Q: How does a minibinder grip a β-sheet surface where exposed backbone and polar side chains lie among greasy ones? The target is a CHRD domain-containing protein from Pedobacter.

Target sequence: MKTLKTIFAVVLTTTFLFTGCKKDKDEVEPDNNKNNYTYLDVTTKITSGKSLVATVVGVNTLSVVLTGEGTSKWIQLYFYIMGTIPTGSFVYLPNIDPRYNPTLHFTGGTINLDIASAHDLTSGTLNISKDGDNYTISLDGKTSRGSVKATYVGKITPQ

Starting binder: MKAKRIIDDVAEIMYYRKGAELLSAEVIEETDEKIIIDFTFRAKDGKEIYLTLEIEGSHLSIETNDLELAPVGQFQVVFVNDLNQ

Predicted structure:
């Protein structure tokens, strides 16, 4: 009764237009297309965005956190050598890789499932754009356990 | 900001994410404006990891002898306050 892959309500794996049964409310859910992430066949609503700049061994690093609905659910995205939220297209590369370039790469991401369980990205593409005070973030990544896709449109509040 | 809560959260993150055991945590400073805590962990391979965490306002600074551990400390420690909201 638990397996996420057999839950008939999960129809969003490849495209959000793929609703199969027309009773899926069809209508489709604009909120699912804007502010959510899907990981291991579970879709989680994203309720807010935050950012924090930290200095780690003398180097500025930026975290962007997309907070999910529920306890301890979030996606955290990391940029090395970065003090403000960038815009553009970024590909995952570890910060210790000498090819790391803050205009081309982001250095990590973590999908938190609960306080004791989190999964790290091993690859991915991240797009960030800004219109006024609103950011649009799109993540398409992978962990060792599977794919994650996230989209968020909204403010990102600096901490 | 309560240093005890930060210590507990950092220790929990280091334990679950890196298998590191907290050996000591010393509050160097805790004022309304700045918190400084020195941690010593023992990694799974027996090496000691030193981590100094400084929070001043909303800014977090981390010094450590293990740069591969720093990304974990950075992203987990940075959201100590968010985990408790």
């Amino acid at each position: 009764m638990k397996t996420l892959k057999t839950i008939f309500a999960v129809v969003l794996t490849t495209t959000f237009l793929f609703t199969g049964c027309k009773k899926d409310k069809d209508e489709v859910e604009p909120d699912n297309n804007k502010n959510n992430y899907t990981y291991l066949d579970v879709t989680t609503k994203i309720t807010s965005g935050k950012s924090l700049v930290a200095t780690v061994v003398g180097v500025n690093t930026l975290s962007v956190v997309l907070t999910g609905e529920g306890t301890s659910k979030w996606i955290q995205l990391y940029f090395y050598i970065m003090g403000t939220i960038p815009t553009g297209s970024f590909v995952y590369l570890p910060n210790i890789d000498p090819r790391y370039n803050p205009t081309l790469h982001f250095t990590g991401g973590t999908i938190n499932l609960d306080i004791a369980s989190a999964h790290d990205l091993t690859s991915g593409t991240l797009n960030i754009s800004k219109d006024g005070d609103n950011y649009t973030i799109s993540l398409d990544g992978k962990t060792s356990r599977g794919s994650v896709k996230a989209t968020y449109v909204g403010k990102i509040t600096p901490q | 900001m309560k240093a005890k809560r930060i210590i507990d959260d950092v220790a929990e993150i280091m334990y679950y994410r890196k298998g590191a055991e907290l050996l000591s945590a010393e509050v160097i400073e805790e004022t309304d404006e700045k918190i400084i805590i020195d941690f010593t962990f023992r990694a799974k391979d027996g090496k000691e990891i030193y981590l100094t965490l400084e929070i001043e306002g909303s800014h977090l600074s981390i010094e450590t002898n293990d740069l591969e551990l720093a990304p974990v400390g950075q992203f987990q420690v940075v959201f100590v306050n968010d985990l408790n909201q």

A: It must replace the hydrogen bonds that water supplied while covering the nonpolar patches. At the start, L60 and I62 in the binder's fourth strand pair with the target's backbone at T55 and V57. In its first helix, Y16 rests on target A116 and R17 forms a salt bridge with target D120. All structures and outcomes here are computed predictions, untested by experiment.

Q: How would you characterise the binding of a candidate with E63K and Q76I?

A: Improved, by prediction, so it becomes the incumbent, the design that further mutations build on. Binder E63 only grazes target V57 and G58, as binder Q76 does the target's own Q76, and neither replacement holds a steady contact. The pose shifts, bringing binder I13 onto target I115, but the contacts do not show which mutation helps.

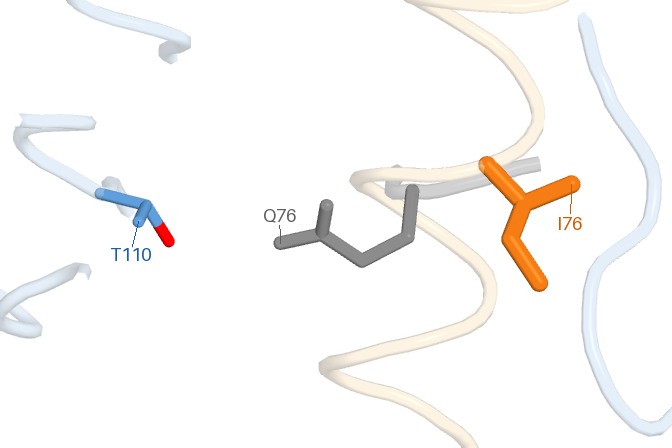
Q76I near target T110, with the old side chain gray, the new one orange and the target's residues blue. Only one of the repeated predictions is pictured each time, with dashes for its possible hydrogen bonds; the text goes by what most predictions agree on, which may be fewer bonds.

Q: Is the Q74M candidate's predicted binding stronger or weaker?

A: Much weaker, and the incumbent stays. Q74, in the binder's second helix, lies against target V56 and hydrogen bonds to target Q76. Methionine touches the target's V56, T61 and Y78 and has a backbone hydrogen bond to Q76, but its side chain lacks an amide. Extra packing probably cannot replace that polar group.

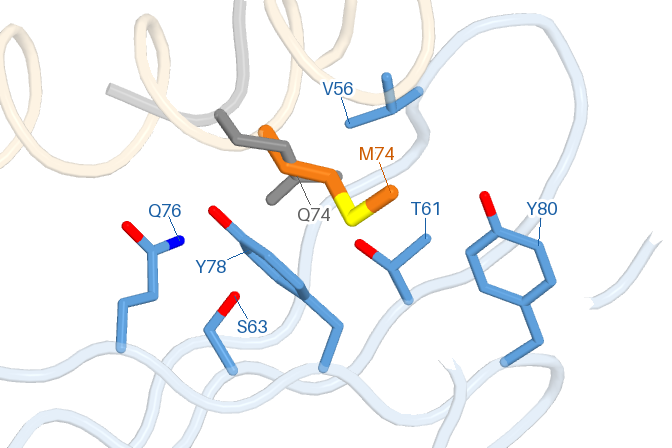
Q74M among target V56, T61, S63, Q76, Y78 and Y80.

Q: Which way does the modelled affinity move with N81Q?

A: It stays about level, so the mutation is not kept. Binder N81, further along that helix, touches target L52 and hydrogen bonds to target Q159. The longer glutamine retains only packing against Q159, which suggests that the hydrogen bond adds little.

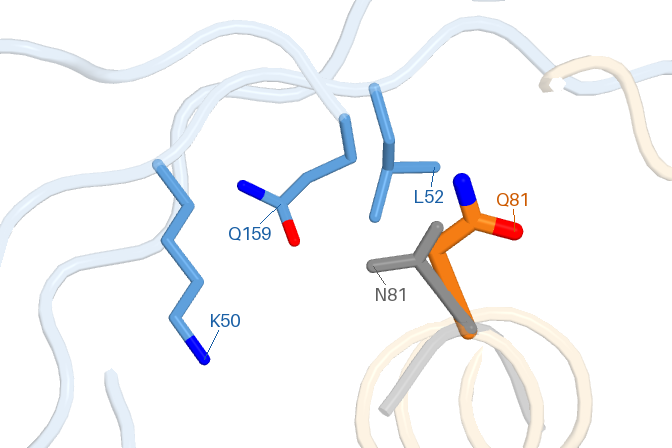
N81Q beside target K50, L52 and Q159.

Q: Are I13G and I62H together favourable or unfavourable for binding?

A: Strongly unfavourable in the prediction, and both are dropped. In the incumbent, I13 leans on target I115 and I62 pairs with the target's backbone at T55 and V57. The candidate cannot be placed reliably, so its contacts are unknown. Glycine may loosen the helix, or histidine may unsettle the strand.

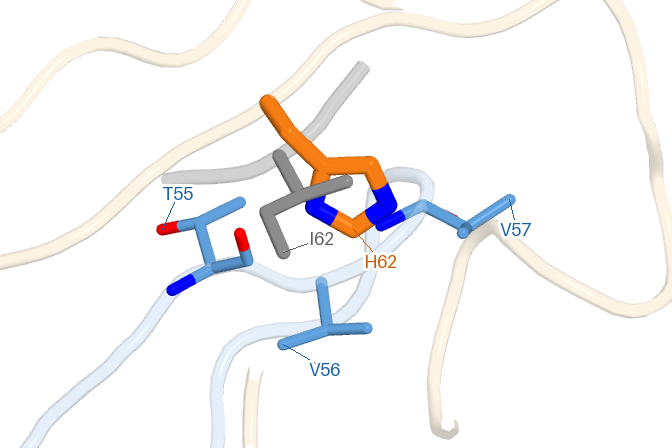
I62H near target T55, V56 and V57, with the candidate laid onto the incumbent's pose.

Q: Does R17A with V78A weaken or strengthen the association?

A: It is predicted to weaken it greatly, so the incumbent stands. Binder R17 hydrogen bonds to the target's N112 and the backbone of D114 and I115, while V78 in the second helix sits against target V65, W74 and Q76. With alanines, no dependable pose emerges. Losing either the polar reach or the nonpolar bulk could be responsible.

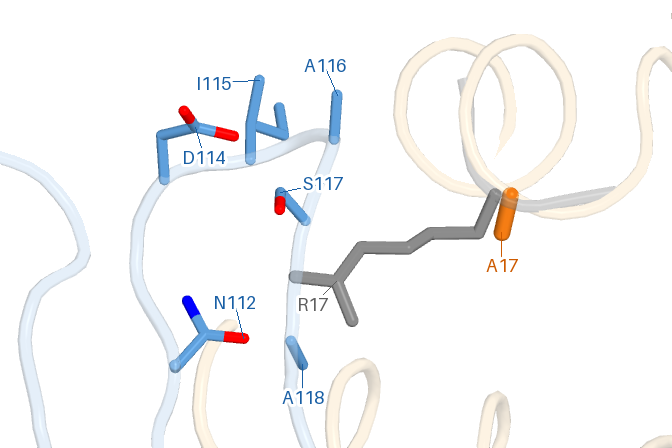
R17A near target N112 and D114 through A118, with the candidate laid onto the incumbent's pose.

Q: How would you describe binding with V78L alone?

A: Severely impaired, as modelled, and valine stays. Leucine still meets target V65 and W74 but loses target Q76, and the pose shifts, with binder R17 leaving target A116 and S117. Both side chains are hydrophobic, so shape is the likely issue.

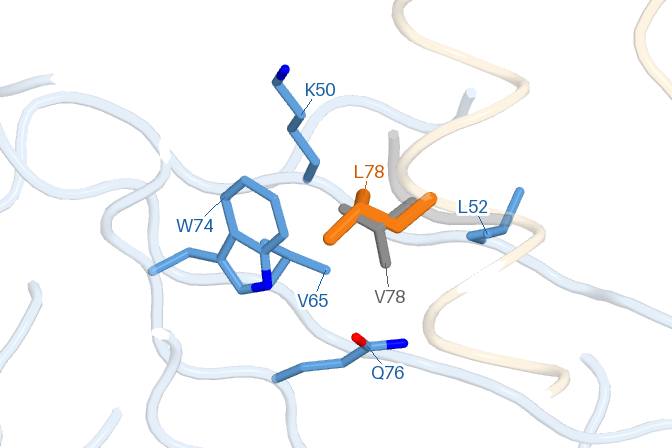
V78L among target K50, L52, V65, W74 and Q76.

Q: Which word fits the predicted binding with S61D and A70F, stronger or weaker?

A: Stronger, and this becomes the incumbent. Binder position 61 lies on target T55 before and after. In the second helix, A70 reaches only target V57, whereas phenylalanine spreads across the target's V56, V57, V59, T61, Y78, N95 and T107. Binder R17 also trades its hydrogen bonds for the salt bridge to target D120. Burying the ring plausibly drives the gain, though this pair cannot establish that.

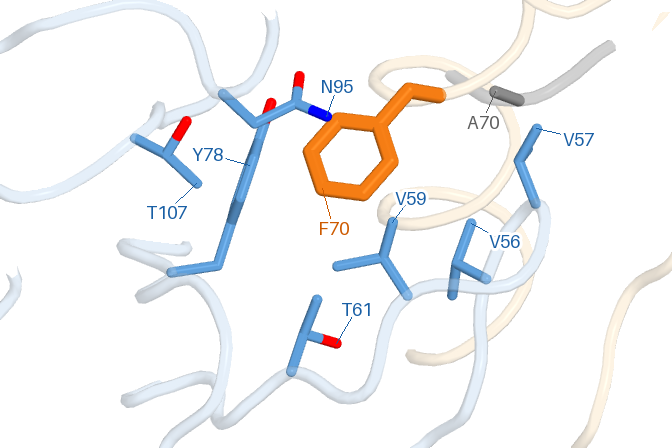
A70F among target V56, V57, V59, T61, Y78, N95 and T107.

Q: In which direction does T64I move the computed affinity?

A: Sharply downward, so threonine is retained. T64, in the binder's fourth strand, rests against target V57, which isoleucine hardly reaches. The pose shifts, parting binder I13 from target I115 and binder R17 from target D120. The larger side chain may not fit the existing arrangement.

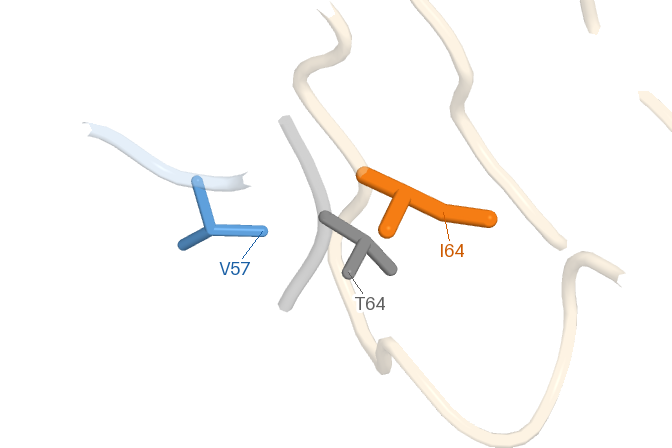
T64I beside target V57.

Q: Would you call I13F with D61Y favourable or unfavourable?

A: Very unfavourable for predicted binding, and neither is adopted. The binder takes a different pose. Its F13 has no stable partner where isoleucine had target I115, while its Y61 still touches target T55. Either aromatic ring could be too bulky for the earlier fit.

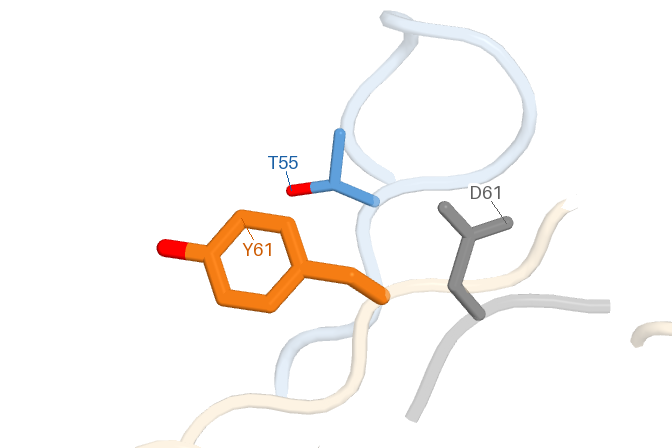
D61Y beside target T55.

Q: Do D61E and L67F strengthen the modelled association or weaken it?

A: They do neither, and the incumbent remains. Glutamate lies on target T55 as aspartate does, and phenylalanine in the binder's second helix takes over leucine's contact with target V57. The larger side chains find no new partners, which may explain the tie.

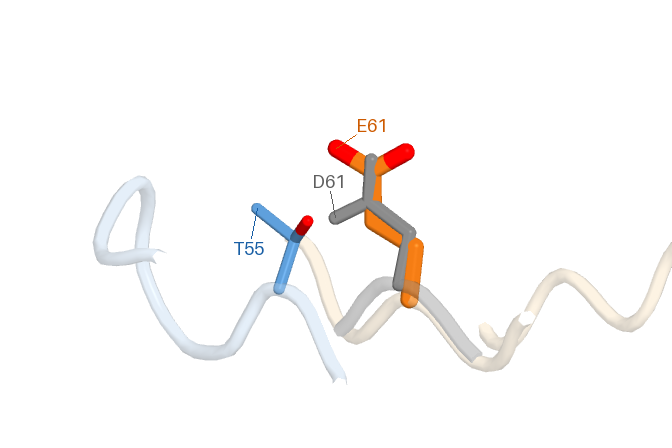
D61E beside target T55.

Q: What is the binding outcome of L60H with L67I?

A: Essentially unchanged, by prediction, so neither is carried forward. Binder position 60 bonds to target T55 through its backbone, which histidine can also do. Isoleucine at 67 preserves the nonpolar contact with target V57.

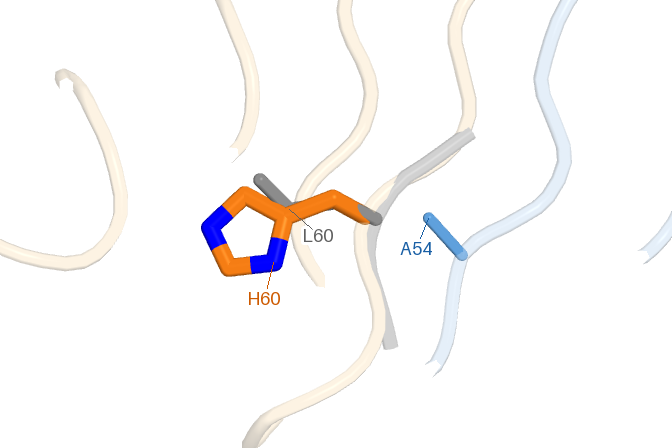
L60H beside target A54.

Q: Is the candidate with E12A and L60Y expected to bind more strongly or more weakly?

A: About equally, leaving the incumbent in place. Alanine in the binder's first helix touches target I115 as glutamate does, so the charge seems dispensable. Tyrosine keeps the backbone bond to target T55 and adds contact with target A54, without evident net benefit.

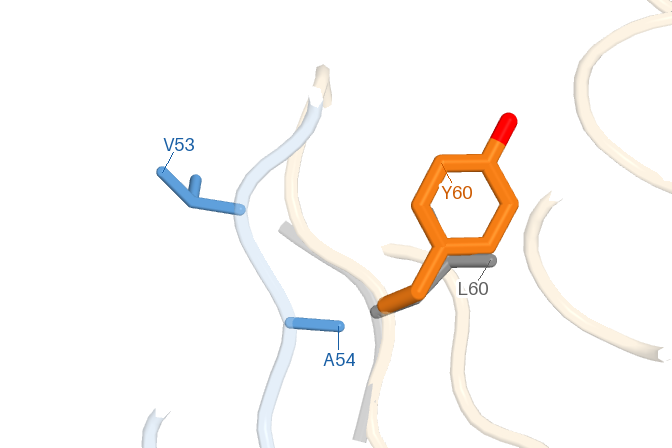
L60Y beside target V53 and A54.

Q: Where does the predicted affinity go with E12Y and Y16E?

A: Downward, and the pair is discarded. Binder Y12 reaches target A116 as well as I115, and E16 still meets A116, but binder I13 loses target I115. A charged glutamate may suit this nonpolar loop less well than tyrosine, or the new ring at 12 may displace its neighbour.

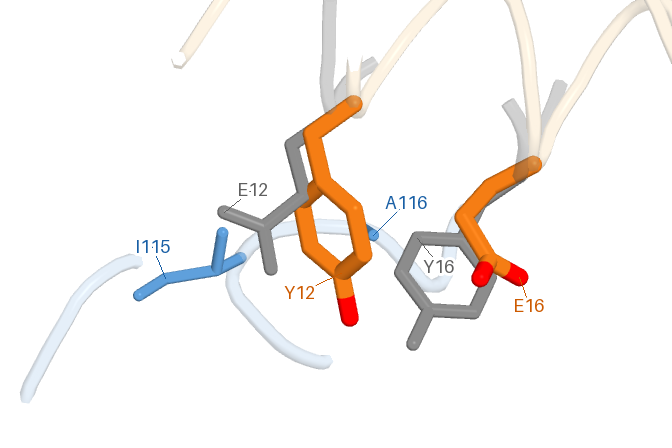
E12Y and Y16E beside target I115 and A116.

Q: Is L60I favourable or unfavourable for binding?

A: Favourable, as computed, making it the incumbent. The backbone bond to target T55 persists and binder F70 loses touch with target V59, so the contacts do not explain the gain. Unlike leucine, histidine or tyrosine, isoleucine branches at its β-carbon, which might steady the pairing strand.

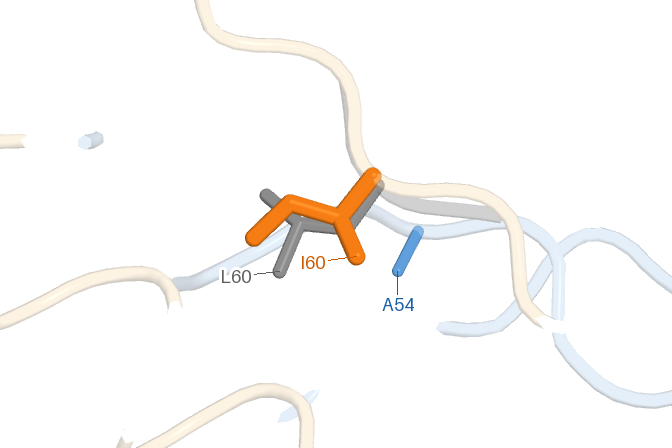
L60I beside target A54.

Q: Does combining V77F and V78P weaken or strengthen the association?

A: It weakens the predicted association greatly, so both valines stay. Binder F77 adds target L52 and V56 to valine's contact with A54, and P78 still meets target W74 and Q76. However, binder F70 loses target Y78 and N95, and the salt bridge from binder R17 breaks. Proline, lacking a backbone NH, may distort the helix, though crowding by phenylalanine is also possible.

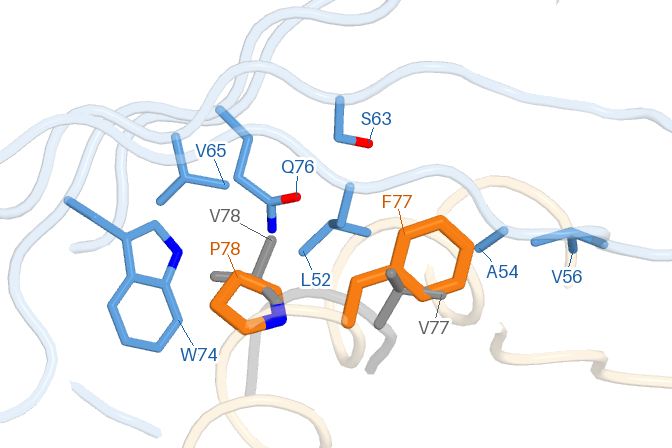
V77F and V78P near target L52, A54, V56, W74 and Q76, with the old binder laid onto the new pose.

Q: How would you characterise binding with F70N?

A: Impaired, in the prediction, so phenylalanine stays. Asparagine hydrogen bonds to the target's Y80 and the backbone of V56, but gives up the ring's broad packing, including that on target V57, Y78 and T107. This single mutation supports the inference that covering the patch matters more than adding polar bonds there.

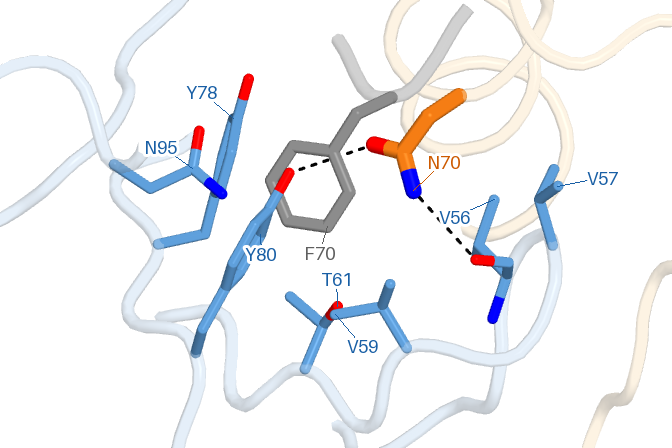
F70N among target V56, V57, T61, Y78, Y80 and N95.

Q: Which design is best overall?

A: The one carrying L60I, S61D, E63K, A70F and Q76I. It is predicted to bind far better than the start, with a confidently modelled interface.

Its sequence: MKAKRIIDDVAEIMYYRKGAELLSAEVIEETDEKIIIDFTFRAKDGKEIYLTLEIEGSHIDIKTNDLELFPVGQFIVVFVNDLNQ

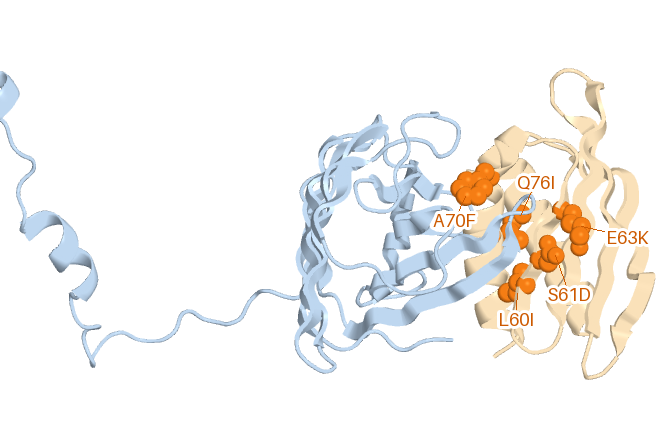
The whole final complex, with the target pale blue, the binder pale orange and side chains that differ from the start as orange spheres.

Q: So what does this target want from a binder?

A: The predictions favour a strand whose positions 60 and 62 pair with the target's backbone at T55 and V57, with isoleucine at both and threonine retained at 64. In the binder's second helix, they favour an aromatic ring at 70, a glutamine at 74 that hydrogen bonds to target T61 and S63, and a compact valine at 78 against target W74. Binder F75 and F79 also cover W74, and binder D82 forms a salt bridge with target K50, though no candidate varies those positions.

In the first helix, the preferred design sets I13 and Y16 on target I115 and A116, and R17 opposite target D120, but that evidence comes from paired mutations. Binder positions 67 and 81 look tolerant of the substitutions tried. The predictions disfavour methionine at 74, leucine at 78, isoleucine at 64 and a small polar residue at 70. Less certainly, they also argue against glycine or proline in the contacting helices.